# Editing a minibinder against a Vibrionaceae replicative DNA helicase

Target, the replicative DNA helicase sequence used here: MRRTAQIPPHSLEAELNVISGLLYNNAAWSEVSHHLHRDMFYGRTHRYLFDSLATLLAFHKDVSLEMLISELSKREVLNNEVFDSDLQQLVVLESNAVNAVRYVDVVVDRYKQRQLMFNKNCDI

Starting binder: SRKLEMAIRFLEAADPDEEDLEEVFEELREIRESGDLSPEEAAERLLLTALRILIRNYRKRRRAQ

The predicted pose of the binder on its target:
Amino acid sequence: MRRTAQIPPHSLEAELNVISGLLYNNAAWSEVSHHLHRDMFYGRTHRYLFDSLATLLAFHKDVSLEMLISELSKREVLNNEVFDSDLQQLVVLESNAVNAVRYVDVVVDRYKQRQLMFNKNCDI
Amino acid sequence: SRKLEMAIRFLEAADPDEEDLEEVFEELREIRESGDLSPEEAAERLLLTALRILIRNYRKRRRAQ
Repeated sequence: MRRTAQIPPHSLEAELNVISGLLYNNAAWSEVSHHLHRDMFYGRTHRYLFDSLATLLAFHKDVSLEMLISELSKREVLNNEVFDSDLQQLVVLESNAVNAVRYVDVVVDRYKQRQLMFNKNCDI
Repeated sequence: SRKLEMAIRFLEAADPDEEDLEEVFEELREIRESGDLSPEEAAERLLLTALRILIRNYRKRRRAQ
């Protein structure tokens, strides 16, 4: 029997680049915030990173990686070492505002594809 | 540089002990001995060390509660 199940469409690279771009260029948040919500992120750690970052951006004019790590600690998720790789990548990866906008389109597109796949499975 | 400024902020937030500071000093020594790192590469290595110390110290605070 041939397998028909597939990995849901996503791009972890695009997701991390959105987070990185918003972290290192907070001004881009006002341009993209109405397009984004946490369910658009396929990566589970990326969902926590985005939620934490979006919360900080709502309450602060200047958000740094240190503030993001502090917020993750307050949410009691830093005990899970799965965040270590993503946080290290945020140090290494440096996106600009132009890259953040481009990667937002990829994240949204993959989310829409996942929604279509889910709706197919739920048709009457 | 931007990464160096971030490393300093990470270390300040970490409240490093003597062992943490020895780790930083050892990393600075290794950066010097590598001999061919750009300033940006050196700052990145230091920032990654500062990140490791910060995360470790946040985890220690959790255990003390």

Every structure and binding outcome below is computed, not measured.

## Binder helix 3 and the target's Leu78 to Leu87 stretch

Does the edit R59M strengthen binding relative to the starting design, our first template?

Prediction: No, binding gets much weaker. Binder Arg59 forms a salt bridge with target Asp84 and a hydrogen bond to the backbone of target Leu78. Methionine is long but uncharged and can supply neither, which probably explains why this candidate has no reliable placement on the target.

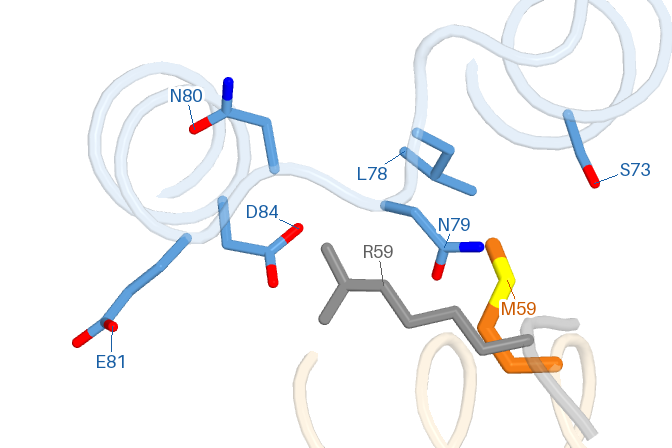
R59M near target Leu78 and Asp84, with the old side chain gray, the new one orange and target residues blue. Each close-up shows one of several predicted models, with close polar atoms joined by dashes; the text goes by what most predictions agree on, which may be fewer bonds.

If I55L were the only difference from the template, would binding remain the same?

Prediction: No, it would increase. Binder Ile55 only grazes target Asp84 and Leu87, whereas leucine, branching farther from the backbone, seems better shaped to rest against Leu87. Among other shifts, binder Arg59 gains a hydrogen bond to the target's Asn80 backbone. This candidate becomes the template.

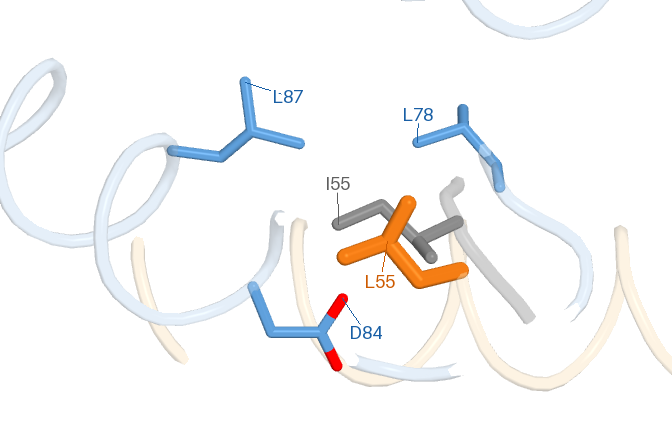
I55L beside target Leu78, Asp84 and Leu87.

Do L48T, R59S and R62Q together tend to improve or spoil binding?

Prediction: They spoil it badly, and no dependable complex emerges. In the template, binder Leu48 lies against target Gln88 and Val91, while binder Arg59 and Arg62 pair with target Asp84 and Glu76, respectively. The edits remove nonpolar surface and both charges. Losing Arg59 may be enough, but this candidate cannot separate the effects.

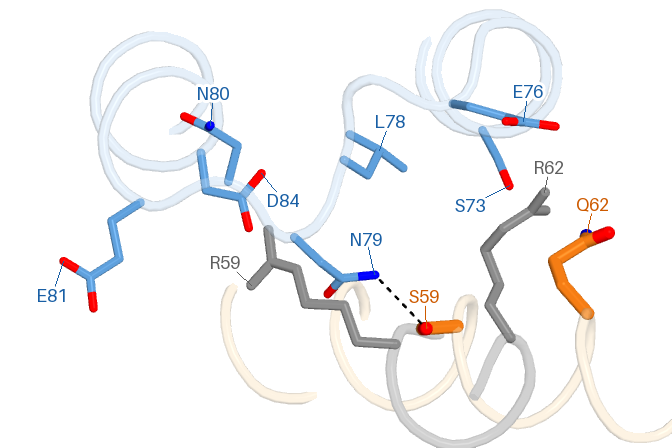
R59S and R62Q near target Glu76, Asn79 and Asp84.

How does the R59P candidate compare with the template in affinity?

Prediction: It falls far short. Binder Arg59 reaches along the target loop from Leu78 to Glu81 and on to Asp84, but proline merely brushes target Ser73 and Asn79. The salt bridge and backbone hydrogen bonds vanish, and proline may also distort the helix.

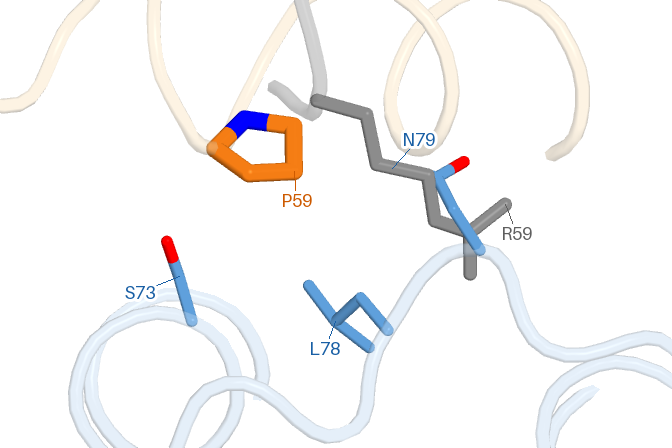
R59P near target Ser73, Leu78 and Asn79, with the template laid onto the candidate's pose.

Do K3I, Y58K and R62L strengthen binding?

Prediction: No, binding gets much weaker, with no trustworthy pose. In the template, binder Lys3 hydrogen-bonds to the target's Val91 backbone, Tyr58 covers target Ser73 and Leu78, and Arg62 engages target Glu76 and Asn79. Putting lysine's charge beside the nonpolar Leu78 is one plausible cost, though no edit is isolated.

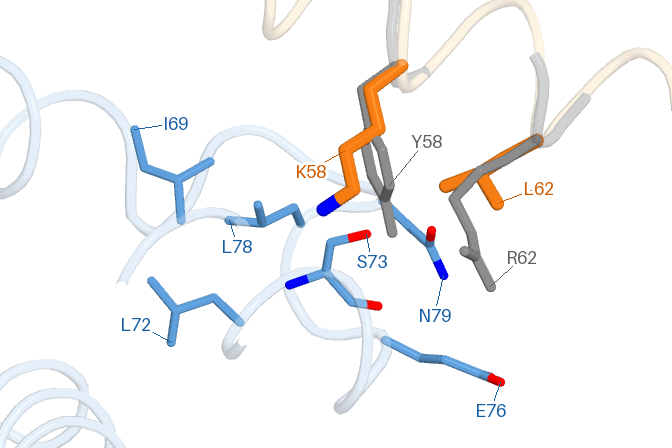
Y58K and R62L near target Ser73, Glu76 and Leu78, with the candidate laid onto the template's pose.

## Binder helix 1 and the target's Leu65 to Ile69 patch

If F10N, L48V and R62H were the only differences from the template, would binding remain the same?

Prediction: No, it would decrease. Binder Phe10 spans target Leu65, Glu66 and Ile69; asparagine adds a hydrogen bond to the Glu66 backbone but loses Ile69. Binder Val48 keeps target Gln88 without reaching Val91. Binder His62 retains the hydrogen bond to target Asn79 but not the Glu76 salt bridge. Reduced nonpolar contact is a reasonable suspect, although the edits come together.

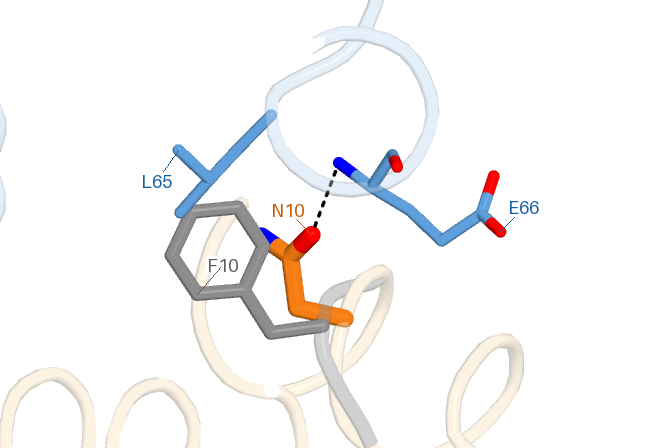
F10N beside target Leu65 and Glu66, with the template laid onto the candidate's pose.

Do K3N, F10L and R62V tend to improve or spoil binding?

Prediction: They seem to do neither, so the template stays. Binder Asn3 has no lasting target contact, and Val62 only skims target Asn79. Binder Leu10 gives up target Leu65 but still meets Glu66 and Ile69. Apparently Lys3 and Arg62 are dispensable in this combination, and a smaller nonpolar side chain can serve at position 10.

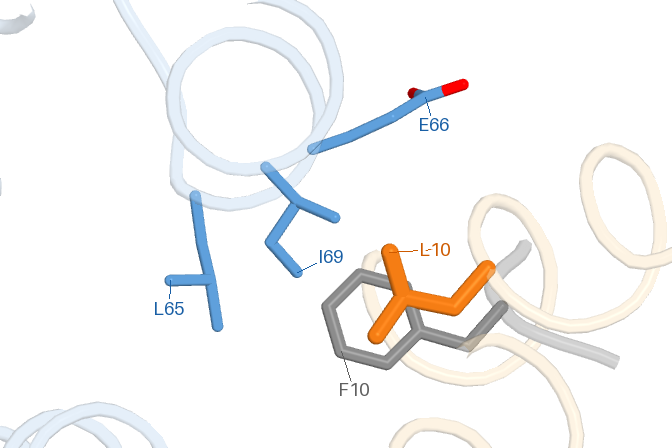
F10L beside target Leu65, Glu66 and Ile69.

## The end of helix 3, facing target Ser73 and Leu78

How does the Y58D candidate compare with the template in affinity?

Prediction: It falls far short and finds no convincing pose. Binder Tyr58 hydrogen-bonds to target Ser73 and lays its ring against Ser73 and Leu78. Aspartate probably lacks the bulk to cover that surface, and it brings a negative charge near target Glu76.

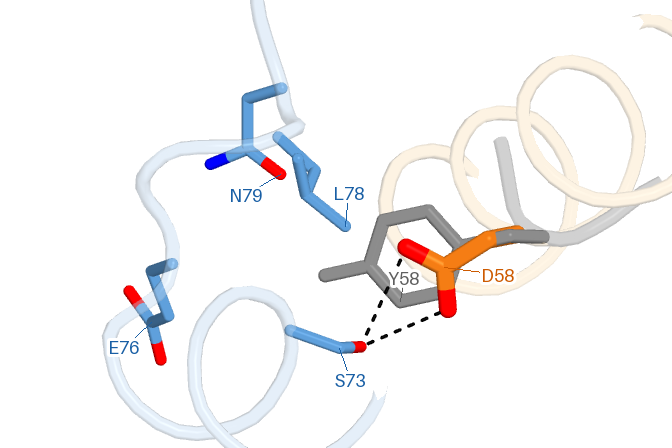
Y58D near target Ser73, Glu76 and Leu78.

Do M6L, Y58I and R62H strengthen binding?

Prediction: Yes, they strengthen it, and all three enter the template. Binder Leu6 touches target Glu66 as well as the Leu65 that methionine met. Binder Ile58 preserves the packing against target Ser73 and Leu78 without tyrosine's hydrogen bonds. Binder His62 gives up the salt bridge with target Glu76, but rests against Asn79 and keeps the hydrogen bond there. Those lost polar contacts appear optional, though the gain belongs to the whole set.

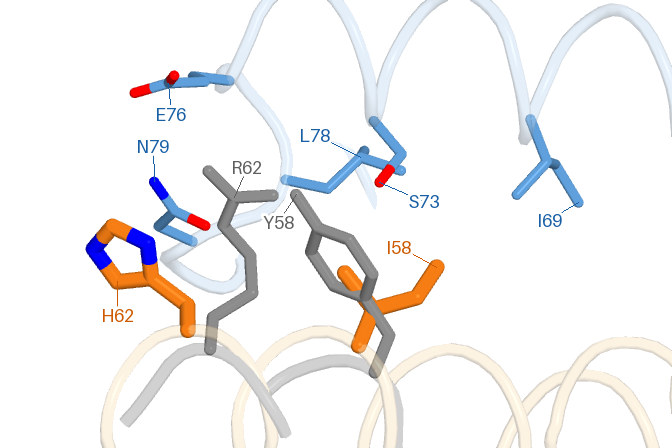
Y58I and R62H beside target Ser73, Glu76, Leu78 and Asn79.

If R59N were the only difference from the template, would binding remain the same?

Prediction: No, it would drop sharply. Binder Asn59 makes only glancing contact with target Leu78 and Asn79, losing arginine's backbone hydrogen bonds and its salt bridge to Asp84. Polarity alone seems insufficient. Together with the methionine and proline candidates, this suggests that the site needs both reach and positive charge.

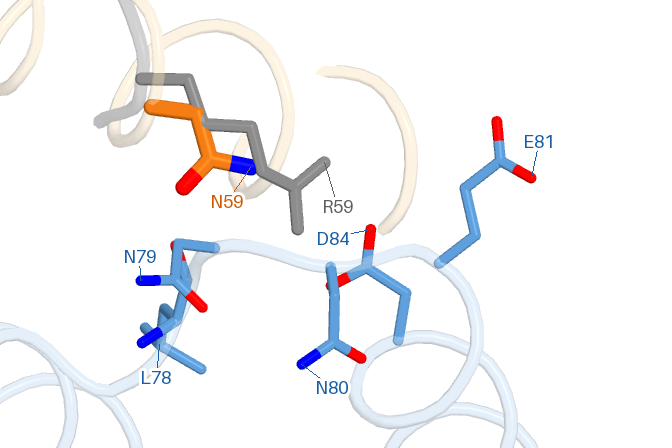
R59N near the target's Leu78 to Glu81 loop and Asp84.

Does L55H tend to improve or spoil binding?

Prediction: It spoils it severely, leaving the binder's position uncertain. Binder Leu55 makes a hydrophobic contact with target Leu87. Histidine's flat, polar ring is probably a poor fit there, and burying its nitrogens without hydrogen-bond partners would be costly.

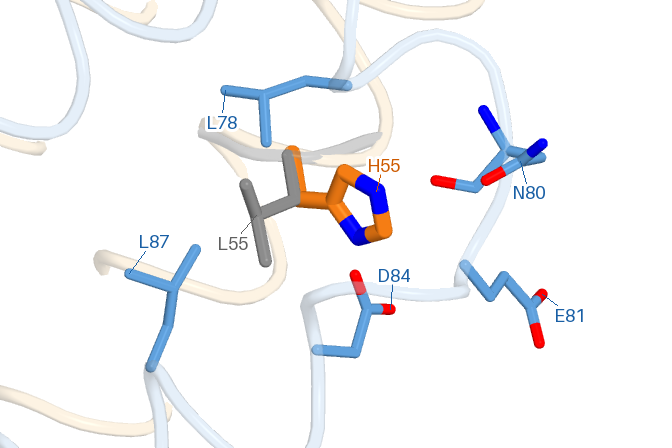
L55H near target Leu78, Asp84 and Leu87, with the candidate laid onto the template's pose.

How does the I58V candidate compare with the template in affinity?

Prediction: It falls far short. Binder Ile58 sits against target Ser73 and Leu78, while valine, just one carbon smaller, scarcely reaches either. Since tyrosine and isoleucine both cover this patch and aspartate fares poorly, the likely requirement is enough uncharged bulk to fill the gap.

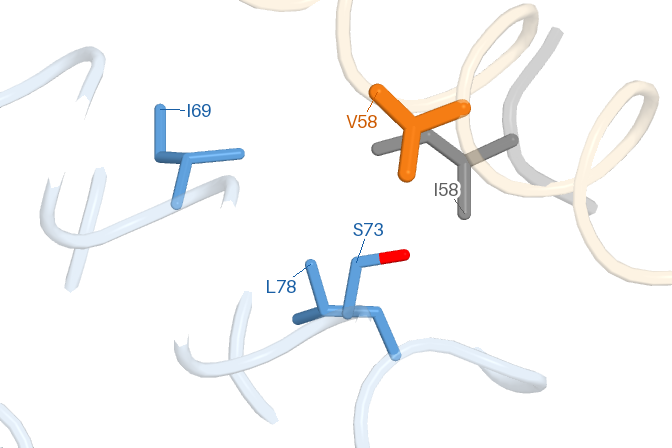
I58V beside target Ile69, Ser73 and Leu78.

## Around target Val91 and Val92

Does L47A strengthen binding?

Prediction: Yes, it does, and the edit joins the template. Binder Leu47 leans on target Val91, which alanine hardly contacts. Helix 1 of the binder gains instead: Phe10 now reaches Val91, Arg2 meets target Tyr24, and Lys3 hydrogen-bonds to the target's Val92 backbone. The smaller side chain may give that helix room to settle against the target.

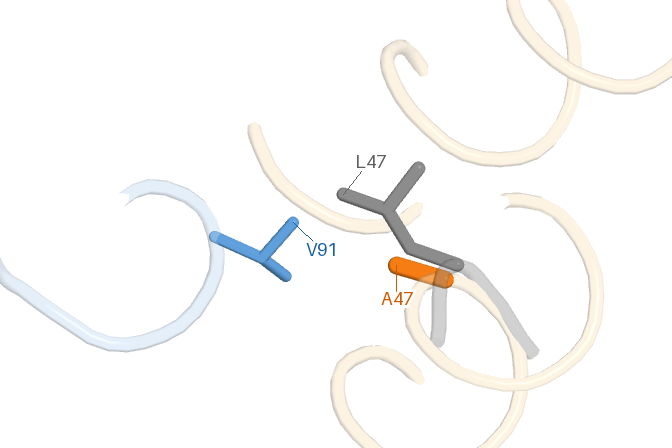
L47A beside target Val91.

If K3F were the only difference from the template, would binding remain the same?

Prediction: No, it would decrease. Binder Lys3 touches target Val92 and hydrogen-bonds to its backbone. Phenylalanine lies against both Val91 and Val92 but loses that bond, and binder Arg2 and Ala13 lose contact with target Tyr24 and Glu66, respectively. Because an earlier candidate tolerates Asn3, the ring disturbing helix 1 may matter more than the missing bond.

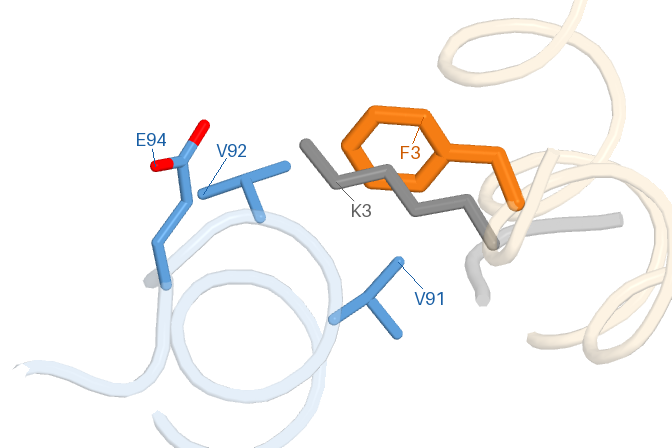
K3F near target Val91, Val92 and Glu94.

Do K3H, L6Y and L55I tend to improve or spoil binding?

Prediction: They spoil it badly. Binder His3 hydrogen-bonds to the backbone of target Val91 instead of Val92. Binder Tyr6 presses against target Tyr24 and Leu65, which Leu6 only grazes in this template. Binder Ile55 loses the close fit with target Leu87, and Arg59 loses its hydrogen bond to the target's Asn80 backbone. Undoing I55L probably contributes, but the contacts do not fully explain so large a fall.

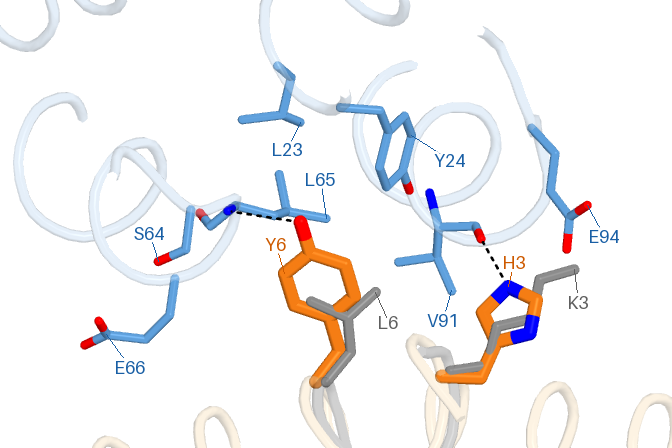
K3H and L6Y near target Tyr24, Leu65, Val91 and Glu94.

How does the candidate with R9Q, E40D and A47R compare with the template in affinity?

Prediction: It falls far short, and no credible binding arrangement appears. Binder Arg9 touches target Glu66 in the template, and glutamine removes the complementary charge. Aspartate retains the negative charge at binder position 40, near target Glu94. Binder Arg47 brings bulk and charge beside target Val91, where shrinking leucine to alanine helps. Crowding is plausible, but the three edits are not tested separately.

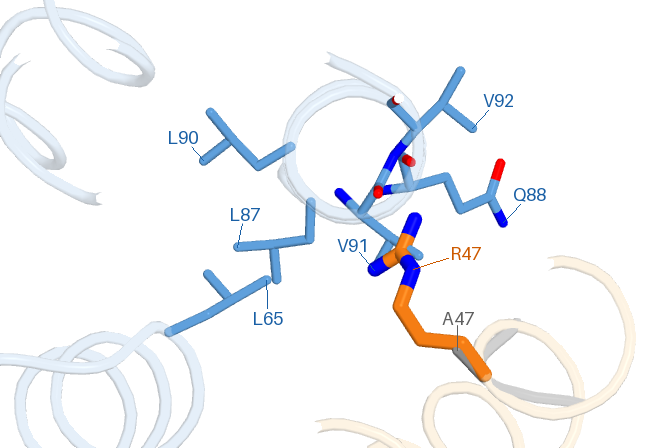
A47R near target Leu65, Leu87 and Val91, with the candidate laid onto the template's pose.

## What this target wants from a binder

The best design carries M6L, L47A, I55L, Y58I and R62H. It has a confidently modelled interface and is predicted to bind far better than the starting design.

Final binder: SRKLELAIRFLEAADPDEEDLEEVFEELREIRESGDLSPEEAAERLALTALRILLRNIRKRHRAQ

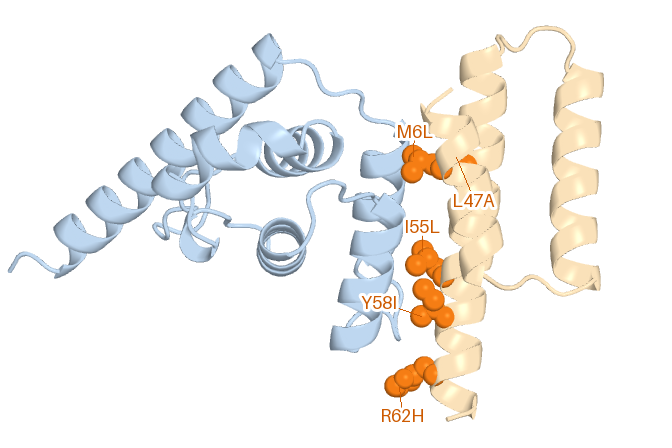
The final complex, with the target pale blue, the binder pale orange and side chains that differ from the start shown as orange spheres.

The predictions favor an interface carried largely by binder helix 3. Arg59 reaches target Asp84 and the backbone of Leu78 and Asn80, and every candidate replacing it fares far worse. Position 55 prefers leucine against target Leu87, over isoleucine or histidine. Position 58 suits isoleucine or tyrosine over target Ser73 and Leu78, while valine and aspartate are best avoided.

Binder Leu48, Leu51 and Leu54 extend the nonpolar face across target Val91, Leu87 and Ile69, respectively, although none is tested alone. Position 47 does better with alanine than leucine, apparently leaving room for Phe10 to reach target Val91.

On helix 1, the predictions lean toward a nonpolar side chain at position 10 and lysine over phenylalanine at position 3. Position 62 is more forgiving: histidine can engage target Asn79, and a salt bridge to Glu76 appears unnecessary. Above all, the modelled results favor keeping Arg59, avoiding polar or undersized residues at positions 55 and 58, and leaving position 47 small.